The target is the single-stranded DNA-binding protein of Tolypothrix sp. NIES-4075.

Target sequence: MNYINKVMLVGRCGQEPDLKYFESGAVKGSMSIAVRLPYRSEQALWFDLVAWGNQAVVIGNYVRKGTQIAITGEFGFDRYMHHLYYFQQI

Starting minibinder: GLEKIKEILKKLLSEESDVVSFTLINAEDDDGDYIIPAMFFDEDNEVVKEIFDSYVSVDDVWLVKSKEGALELAREVAKEVIEFLEEQ

The two are predicted to dock like this:
């Protein structure tokens, strides 16, 4: 059974990224980006991004509202909304 | 499913498409195979259906300085995905 979970997105930051610092020393960065549809320029798809560690710090230092970024990553889900996918992957 | 995904990604590599964004994820269908429509921002404008309460866990991030740079990155990622899918 083949598995793939790959995200490649180019989009613009919606709101200023949110950084959270935990007592463990972990750093979490949260932001959203708008990805434009090339053949329907009136529409955008919104993605919520989460980064940890060094990538979170980069986001906090260089990404502002309106900044255009490219990212690679994977979809993550709340375990209860997509439990079949989530459990089989774990 | 997978053959259509490969065809769409190969259009990006042919440089006849200026699509820079795509997502792929398997999900289980009625036959037990994991299939989700690939989201590609071309003429077909396929959108990933019903990815509720999801987020993207970022592996790498770049500031975009040119459209050409973004296209080259997207093509490199597409090539890696195609190679993975063809090894299956």

Every structure and outcome here comes from prediction, and none has been measured.

## Round 1: F22I, D60T

What happens when two binder strands each receive a beta-branched side chain?

Result: The variant scores below the starting design. Both positions keep their backbone hydrogen bonds, but Ile22 lacks the packing Phe22 had against target Met8. A broad ring may cover that flexible sulfur-bearing chain better.

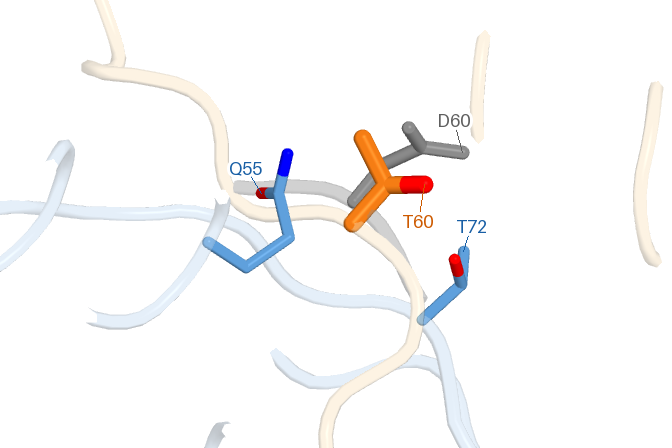
D60T near target Gln55 and Thr72, with the old side chain gray, the new one orange and target residues blue. Only one of the repeated predictions is pictured each time, with dashes for its possible hydrogen bonds; the text goes by what most predictions agree on, which may be fewer bonds.

## Round 2: V20A, F22L

How does leucine fare at 22, with a smaller residue in the adjoining loop?

Result: Binding is predicted to weaken greatly. Ala20 still touches target Val10, but Leu22 loses the packing on target Met8, suggesting that hydrophobicity alone is not enough there.

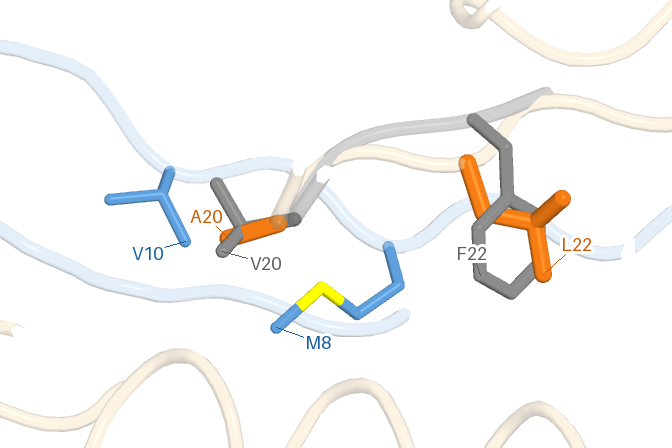
F22L and V20A beside target Met8 and Val10.

## Round 3: D60N, V81F

What comes of neutralizing strand position 60 and enlarging helix position 81?

Result: The score is essentially unchanged, and the starting design stays. Asn60 adds a hydrogen bond to target Thr72, while Phe81 trades target Ile4 for Val7. New contacts need not bring a net gain.

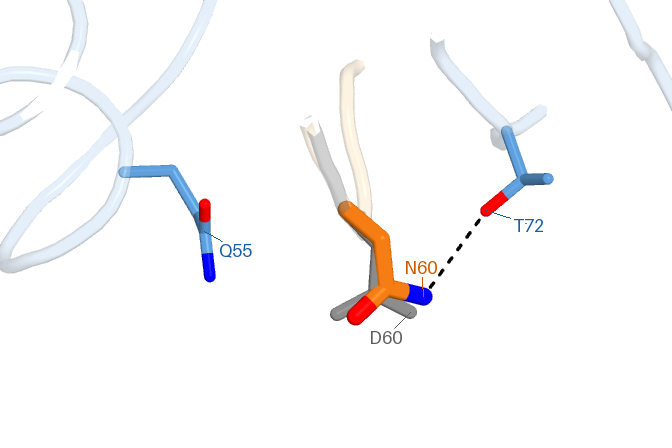
D60N near target Gln55 and Thr72.

## Round 4: V20M, Y34E

What if loop position 20 grows longer and a strand tyrosine becomes an acid?

Result: The pair is computed to be favorable, and this becomes the working design. Met20 keeps the contact with target Val10, perhaps fitting it better with a flexible chain. Glu34 reaches target Met1, whereas Tyr34 had no steady partner. Neither swap can be credited alone.

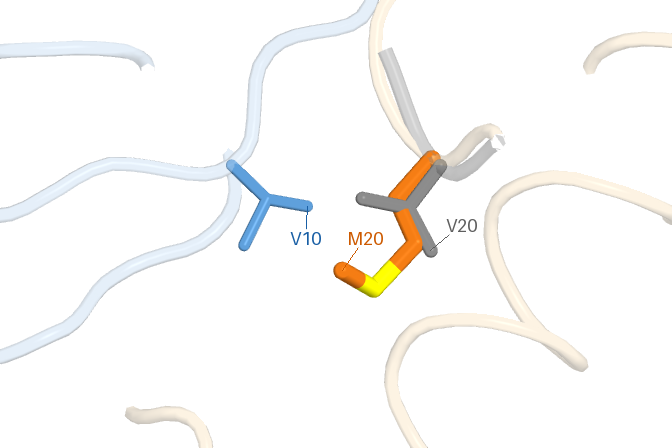
V20M beside target Val10.

## Round 5: L24F, E43M, W62Y, V64A

How does the binder take two changes in strands and two in loops?

Result: The variant is inferior to the working design by the score. Phe24 keeps leucine's contacts, and Met43 gains target Arg40 and Leu45. However, the smaller Tyr62 gives up packing on target Ala70, Ile71 and Thr72, and Ala64 also loses that alanine. Thinner coverage of this strand may contribute.

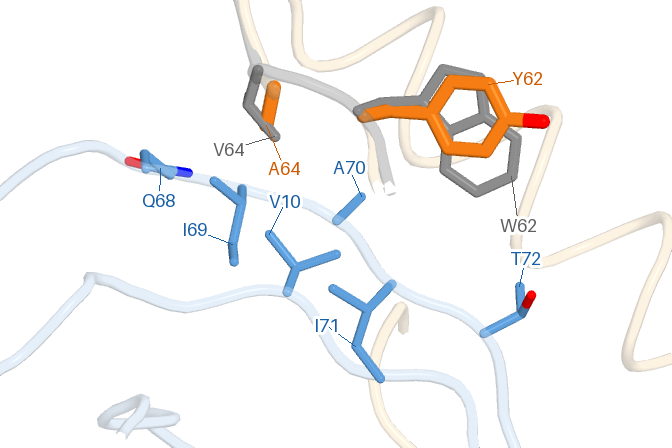
V64A and W62Y with target Val10 and the stretch from Gln68 to Thr72.

## Round 6: F22M, D59N

What about methionine at 22, together with one less charge on the binder's last strand?

Result: These swaps are predicted to destabilize the complex. Asn59 removes a like-charge clash with target Glu74, but loses a hydrogen bond to target Gln55. Met22 also fails to pack on target Met8, and these losses may outweigh the relief.

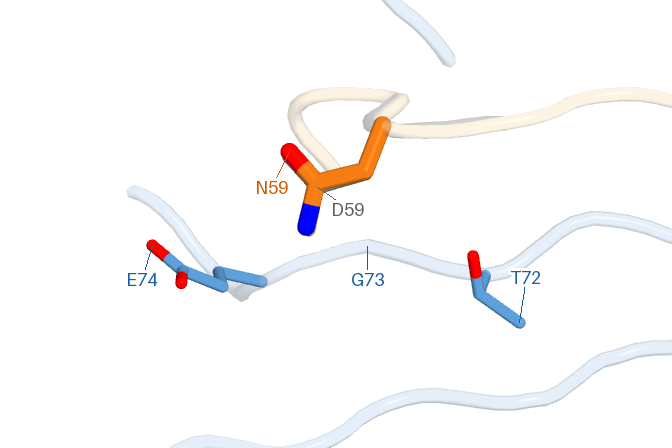
D59N beside target Thr72, Gly73 and Glu74.

## Round 7: I51T, V81K

What follows when a strand and a helix each exchange a hydrophobic residue for a polar one?

Result: The variant scores below the working design. Ile51 packed on target Phe75, Phe77 and Leu84, whereas the small, polar Thr51 has no steady contact. Lys81 still touches target Lys6, now pairing two positive side chains. Either could be costly.

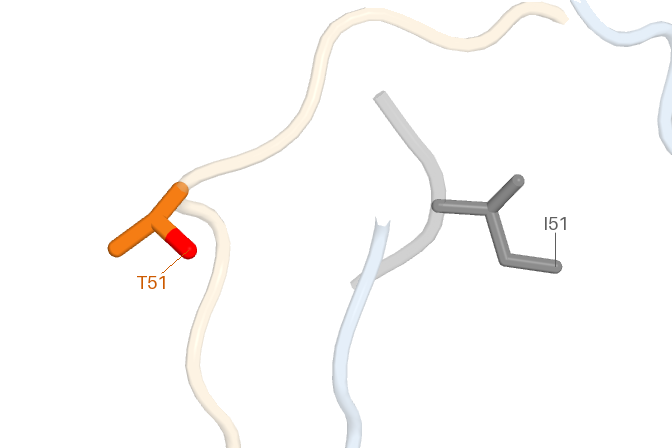
I51T with the old binder laid onto the new pose, and no target residue near enough to draw.

## Round 8: A70M, A74F

What does extra bulk do on the binder's second helix?

Result: The change is computed to be unfavorable. Met70 keeps target Val10 and adds target Ala70, while Phe74 stays on target Met8. But binder Met20 loses Val10, so the larger residues may be crowding out existing packing.

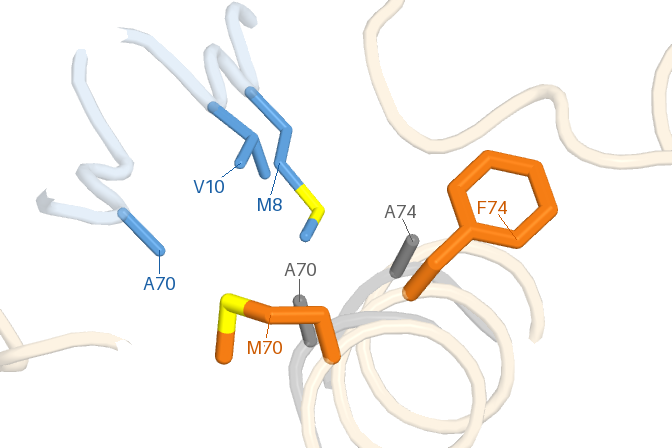
A70M and A74F near target Met8, Val10 and Ala70.

## Round 9: T23A, S57R, V61I, W62F

What if the first strand loses a hydroxyl while the last is altered in three places?

Result: The variant is superior by the score, and all four swaps enter the working design. Arg57 adds a salt bridge with target Glu74, and the longer Ile61 extends its hydrophobic contacts to target Ile59. These are plausible contributors, though neither is isolated. Ala23 still packs on target Val7 and Phe75. Phe62 keeps only its backbone bond, so tryptophan's packing appears dispensable here.

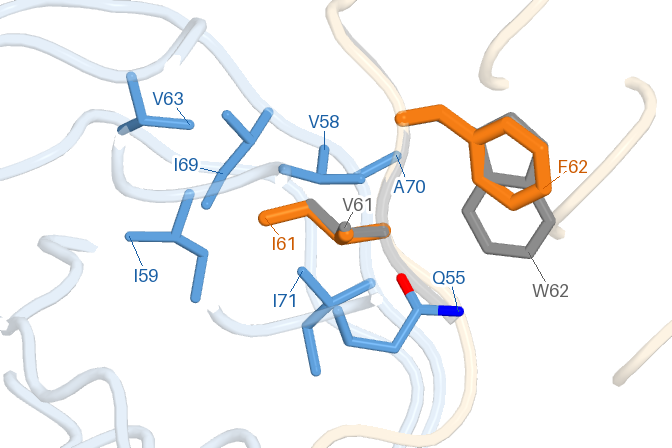
V61I and W62F among target residues including Val58, Ile59, Ile69 and Ile71.

## Round 10: S21L, N26F, K49M, Y55Q

How do three more hydrophobic residues and one less strand aromatic fare together?

Result: The score falls far below the working design's. Leu21 and Phe26 cannot make the side-chain hydrogen bonds that serine and asparagine offered the target backbone at Val10 and Asn2. Met49 only grazes target Tyr85, where lysine packed. Gln55 on the binder keeps target Val50 but loses tyrosine's packing on Asp48, Gly76, Phe77 and Asp78. The losses probably accumulate.

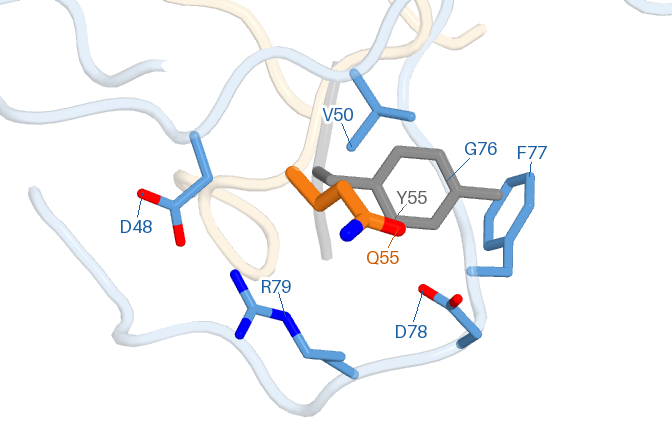
Y55Q near target Asp48, Val50 and Gly76 through Arg79.

## Round 11: F22Y, E43D, D59E, A74R

What happens when two acids exchange lengths, a ring gains a hydroxyl and a helix gains a charge?

Result: Much weaker binding is predicted. Glu59 gains a salt bridge with target Lys6 but remains near the like-charged Glu74. The shorter Asp43 loses target Tyr39. Tyr22 and Arg74 both pack on target Met8, possibly placing polar groups where hydrophobic ones fit better.

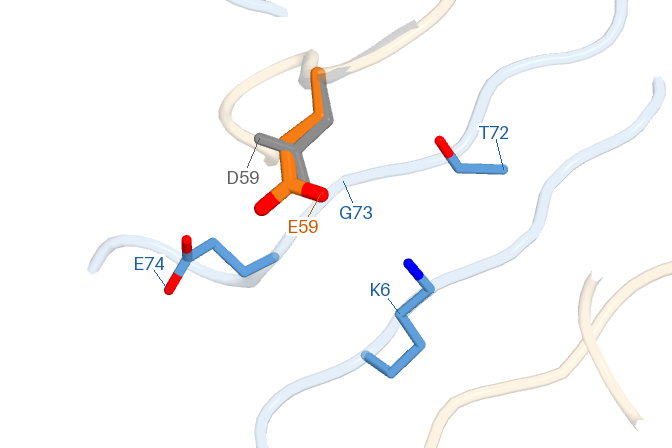
D59E with target Lys6, Thr72, Gly73 and Glu74.

## Round 12: F22Y, L73N

How does tyrosine at 22 fare alongside an amide in the helix?

Result: This pair is predicted to destabilize the complex greatly. Leu73 packed on target Met8, Ala70 and Thr72, but Asn73 merely brushes Met8. Tyr22 keeps its contacts, making the lost leucine packing a likely cause, though the hydroxyl may also cost something.

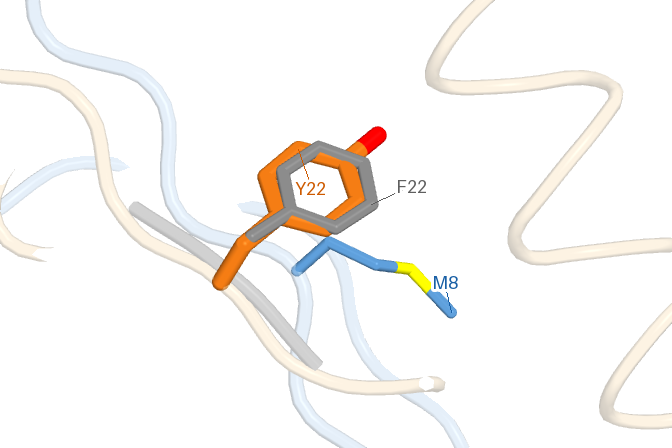
F22Y beside target Met8.

## Round 13: S54R, F84Y

What do a long, charged strand residue and a hydroxyl near the helix's end bring?

Result: By the score, the variant is inferior. Arg54 touches target Phe77, as serine did, and finds no salt bridge. Tyr84 hydrogen bonds to the backbone of target Tyr3 but gives up packing on Asn2 and Tyr3, perhaps a poor trade.

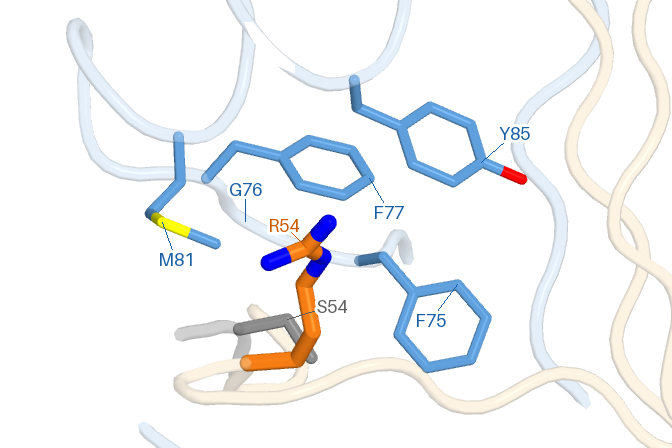
S54R near target Phe75, Gly76, Phe77, Met81 and Tyr85.

## Round 14: F52A, L73D

What if a loop ring is removed and helix position 73 becomes acidic?

Result: The pair is computed to be highly unfavorable. Ala52 loses phenylalanine's contact with target Tyr85. Asp73, like asparagine before it, scarcely reaches target Met8, which again suggests that this position needs a hydrophobic side chain.

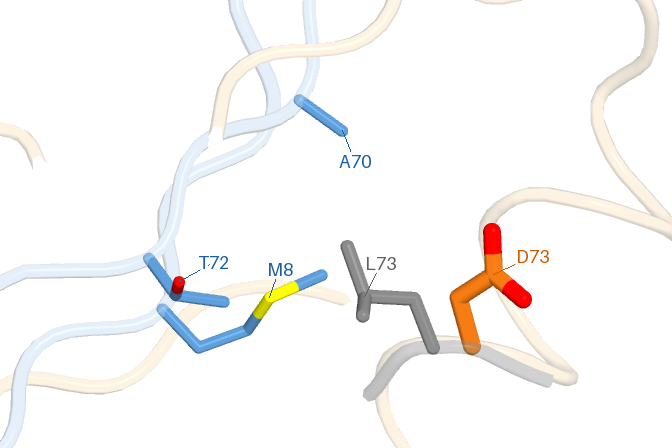
L73D near target Met8, Ala70 and Thr72.

## Round 15: D53G, F62Y

What is the effect of a loop glycine and a strand tyrosine?

Result: The variant scores below the working design. Gly53 loses aspartate's hydrogen bond to target His82 and may loosen the loop. Tyr62 keeps the same backbone bond as phenylalanine, so its contacts offer no explanation.

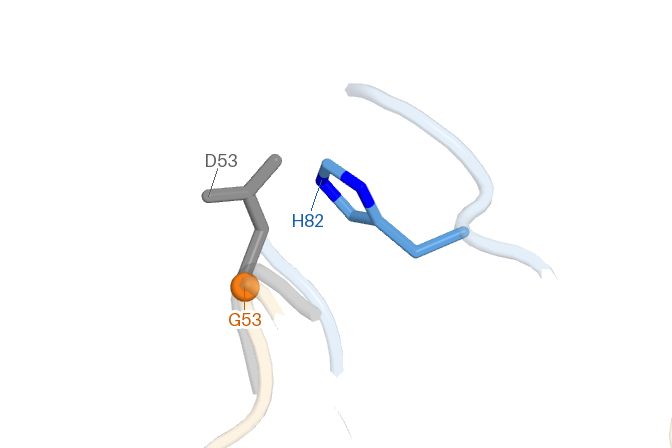
D53G near target His82.

## Round 16: D44F, V56A

What happens when hydrophobic bulk is added to a loop and taken from a strand?

Result: Binding is predicted to weaken. Asp44 hardly touched the target, whereas Phe44 packs on its Leu9 and Phe47. Ala56 keeps target Phe75 but loses valine's contacts with Val7, Phe47, Leu49 and Gly73. The binder shifts position, and the new ring apparently fails to compensate.

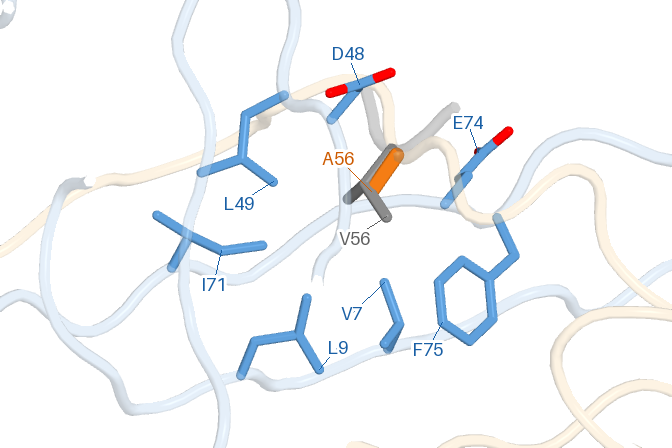
V56A among target residues including Val7, Leu9, Leu49 and Phe75.

## Round 17: I25V, D44F, A70V, E80K

How does Phe44 fare with a shorter strand residue and two helix swaps?

Result: The variant is far inferior by the score. Val25 loses target Phe77, Lys80 forfeits glutamate's salt bridge with target Lys6, and Val70 remains marginal. Phe44 packs on target Val7, Leu9, Phe47 and Phe75, but the binder shifts again, suggesting that this ring disturbs the fit.

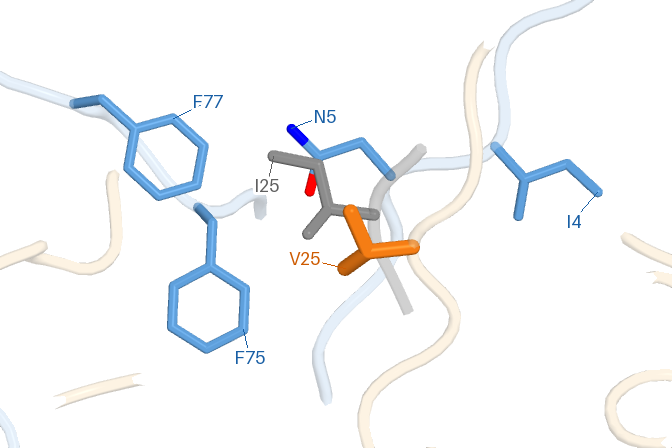
I25V beside target Ile4, Asn5, Phe75 and Phe77.

## What the target wants

The best design is that of round 9, carrying V20M, T23A, Y34E, S57R, V61I and W62F. It scores far above the start, with a confidently predicted interface.

Final sequence: GLEKIKEILKKLLSEESDVMSFALINAEDDDGDEIIPAMFFDEDNEVVKEIFDSYVRVDDIFLVKSKEGALELAREVAKEVIEFLEEQ

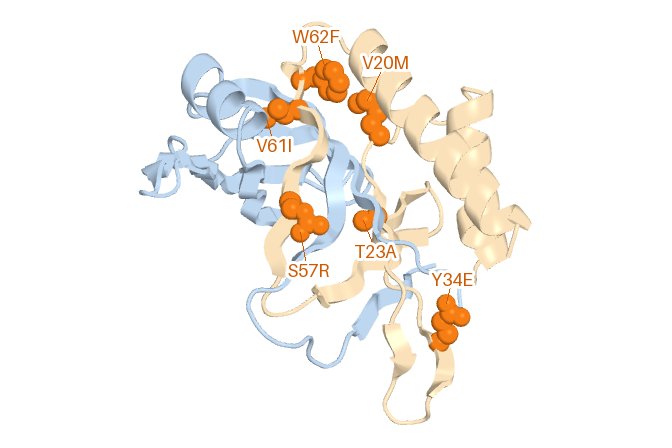
The final complex, with the target pale blue, the binder pale orange and side chains differing from the start as orange spheres.

The predictions favor a binder that pairs backbones with the target's strands, through binder positions 22 to 26 and 55 to 64. Because swaps always came in groups, individual preferences remain inferences.

Around target Met8 and Val10, they favor the binder's hydrophobic Met20, Phe22 and Leu73, with a small Ala74. Binder Ile25, Ile51, Tyr55 and Val56 cover the region around target Phe75 and Phe77, while Ile61 reaches target Ile59. Polar side chains need suitable partners: binder Arg57 has target Glu74, Glu80 has Lys6, Asp53 has His82, and Ser21 and Asn26 have the target backbone.

The predictions discourage replacing Phe22, making position 73 polar, shrinking the hydrophobic strand residues, and adding bulk at 44 or 74, even where that bulk makes contacts of its own.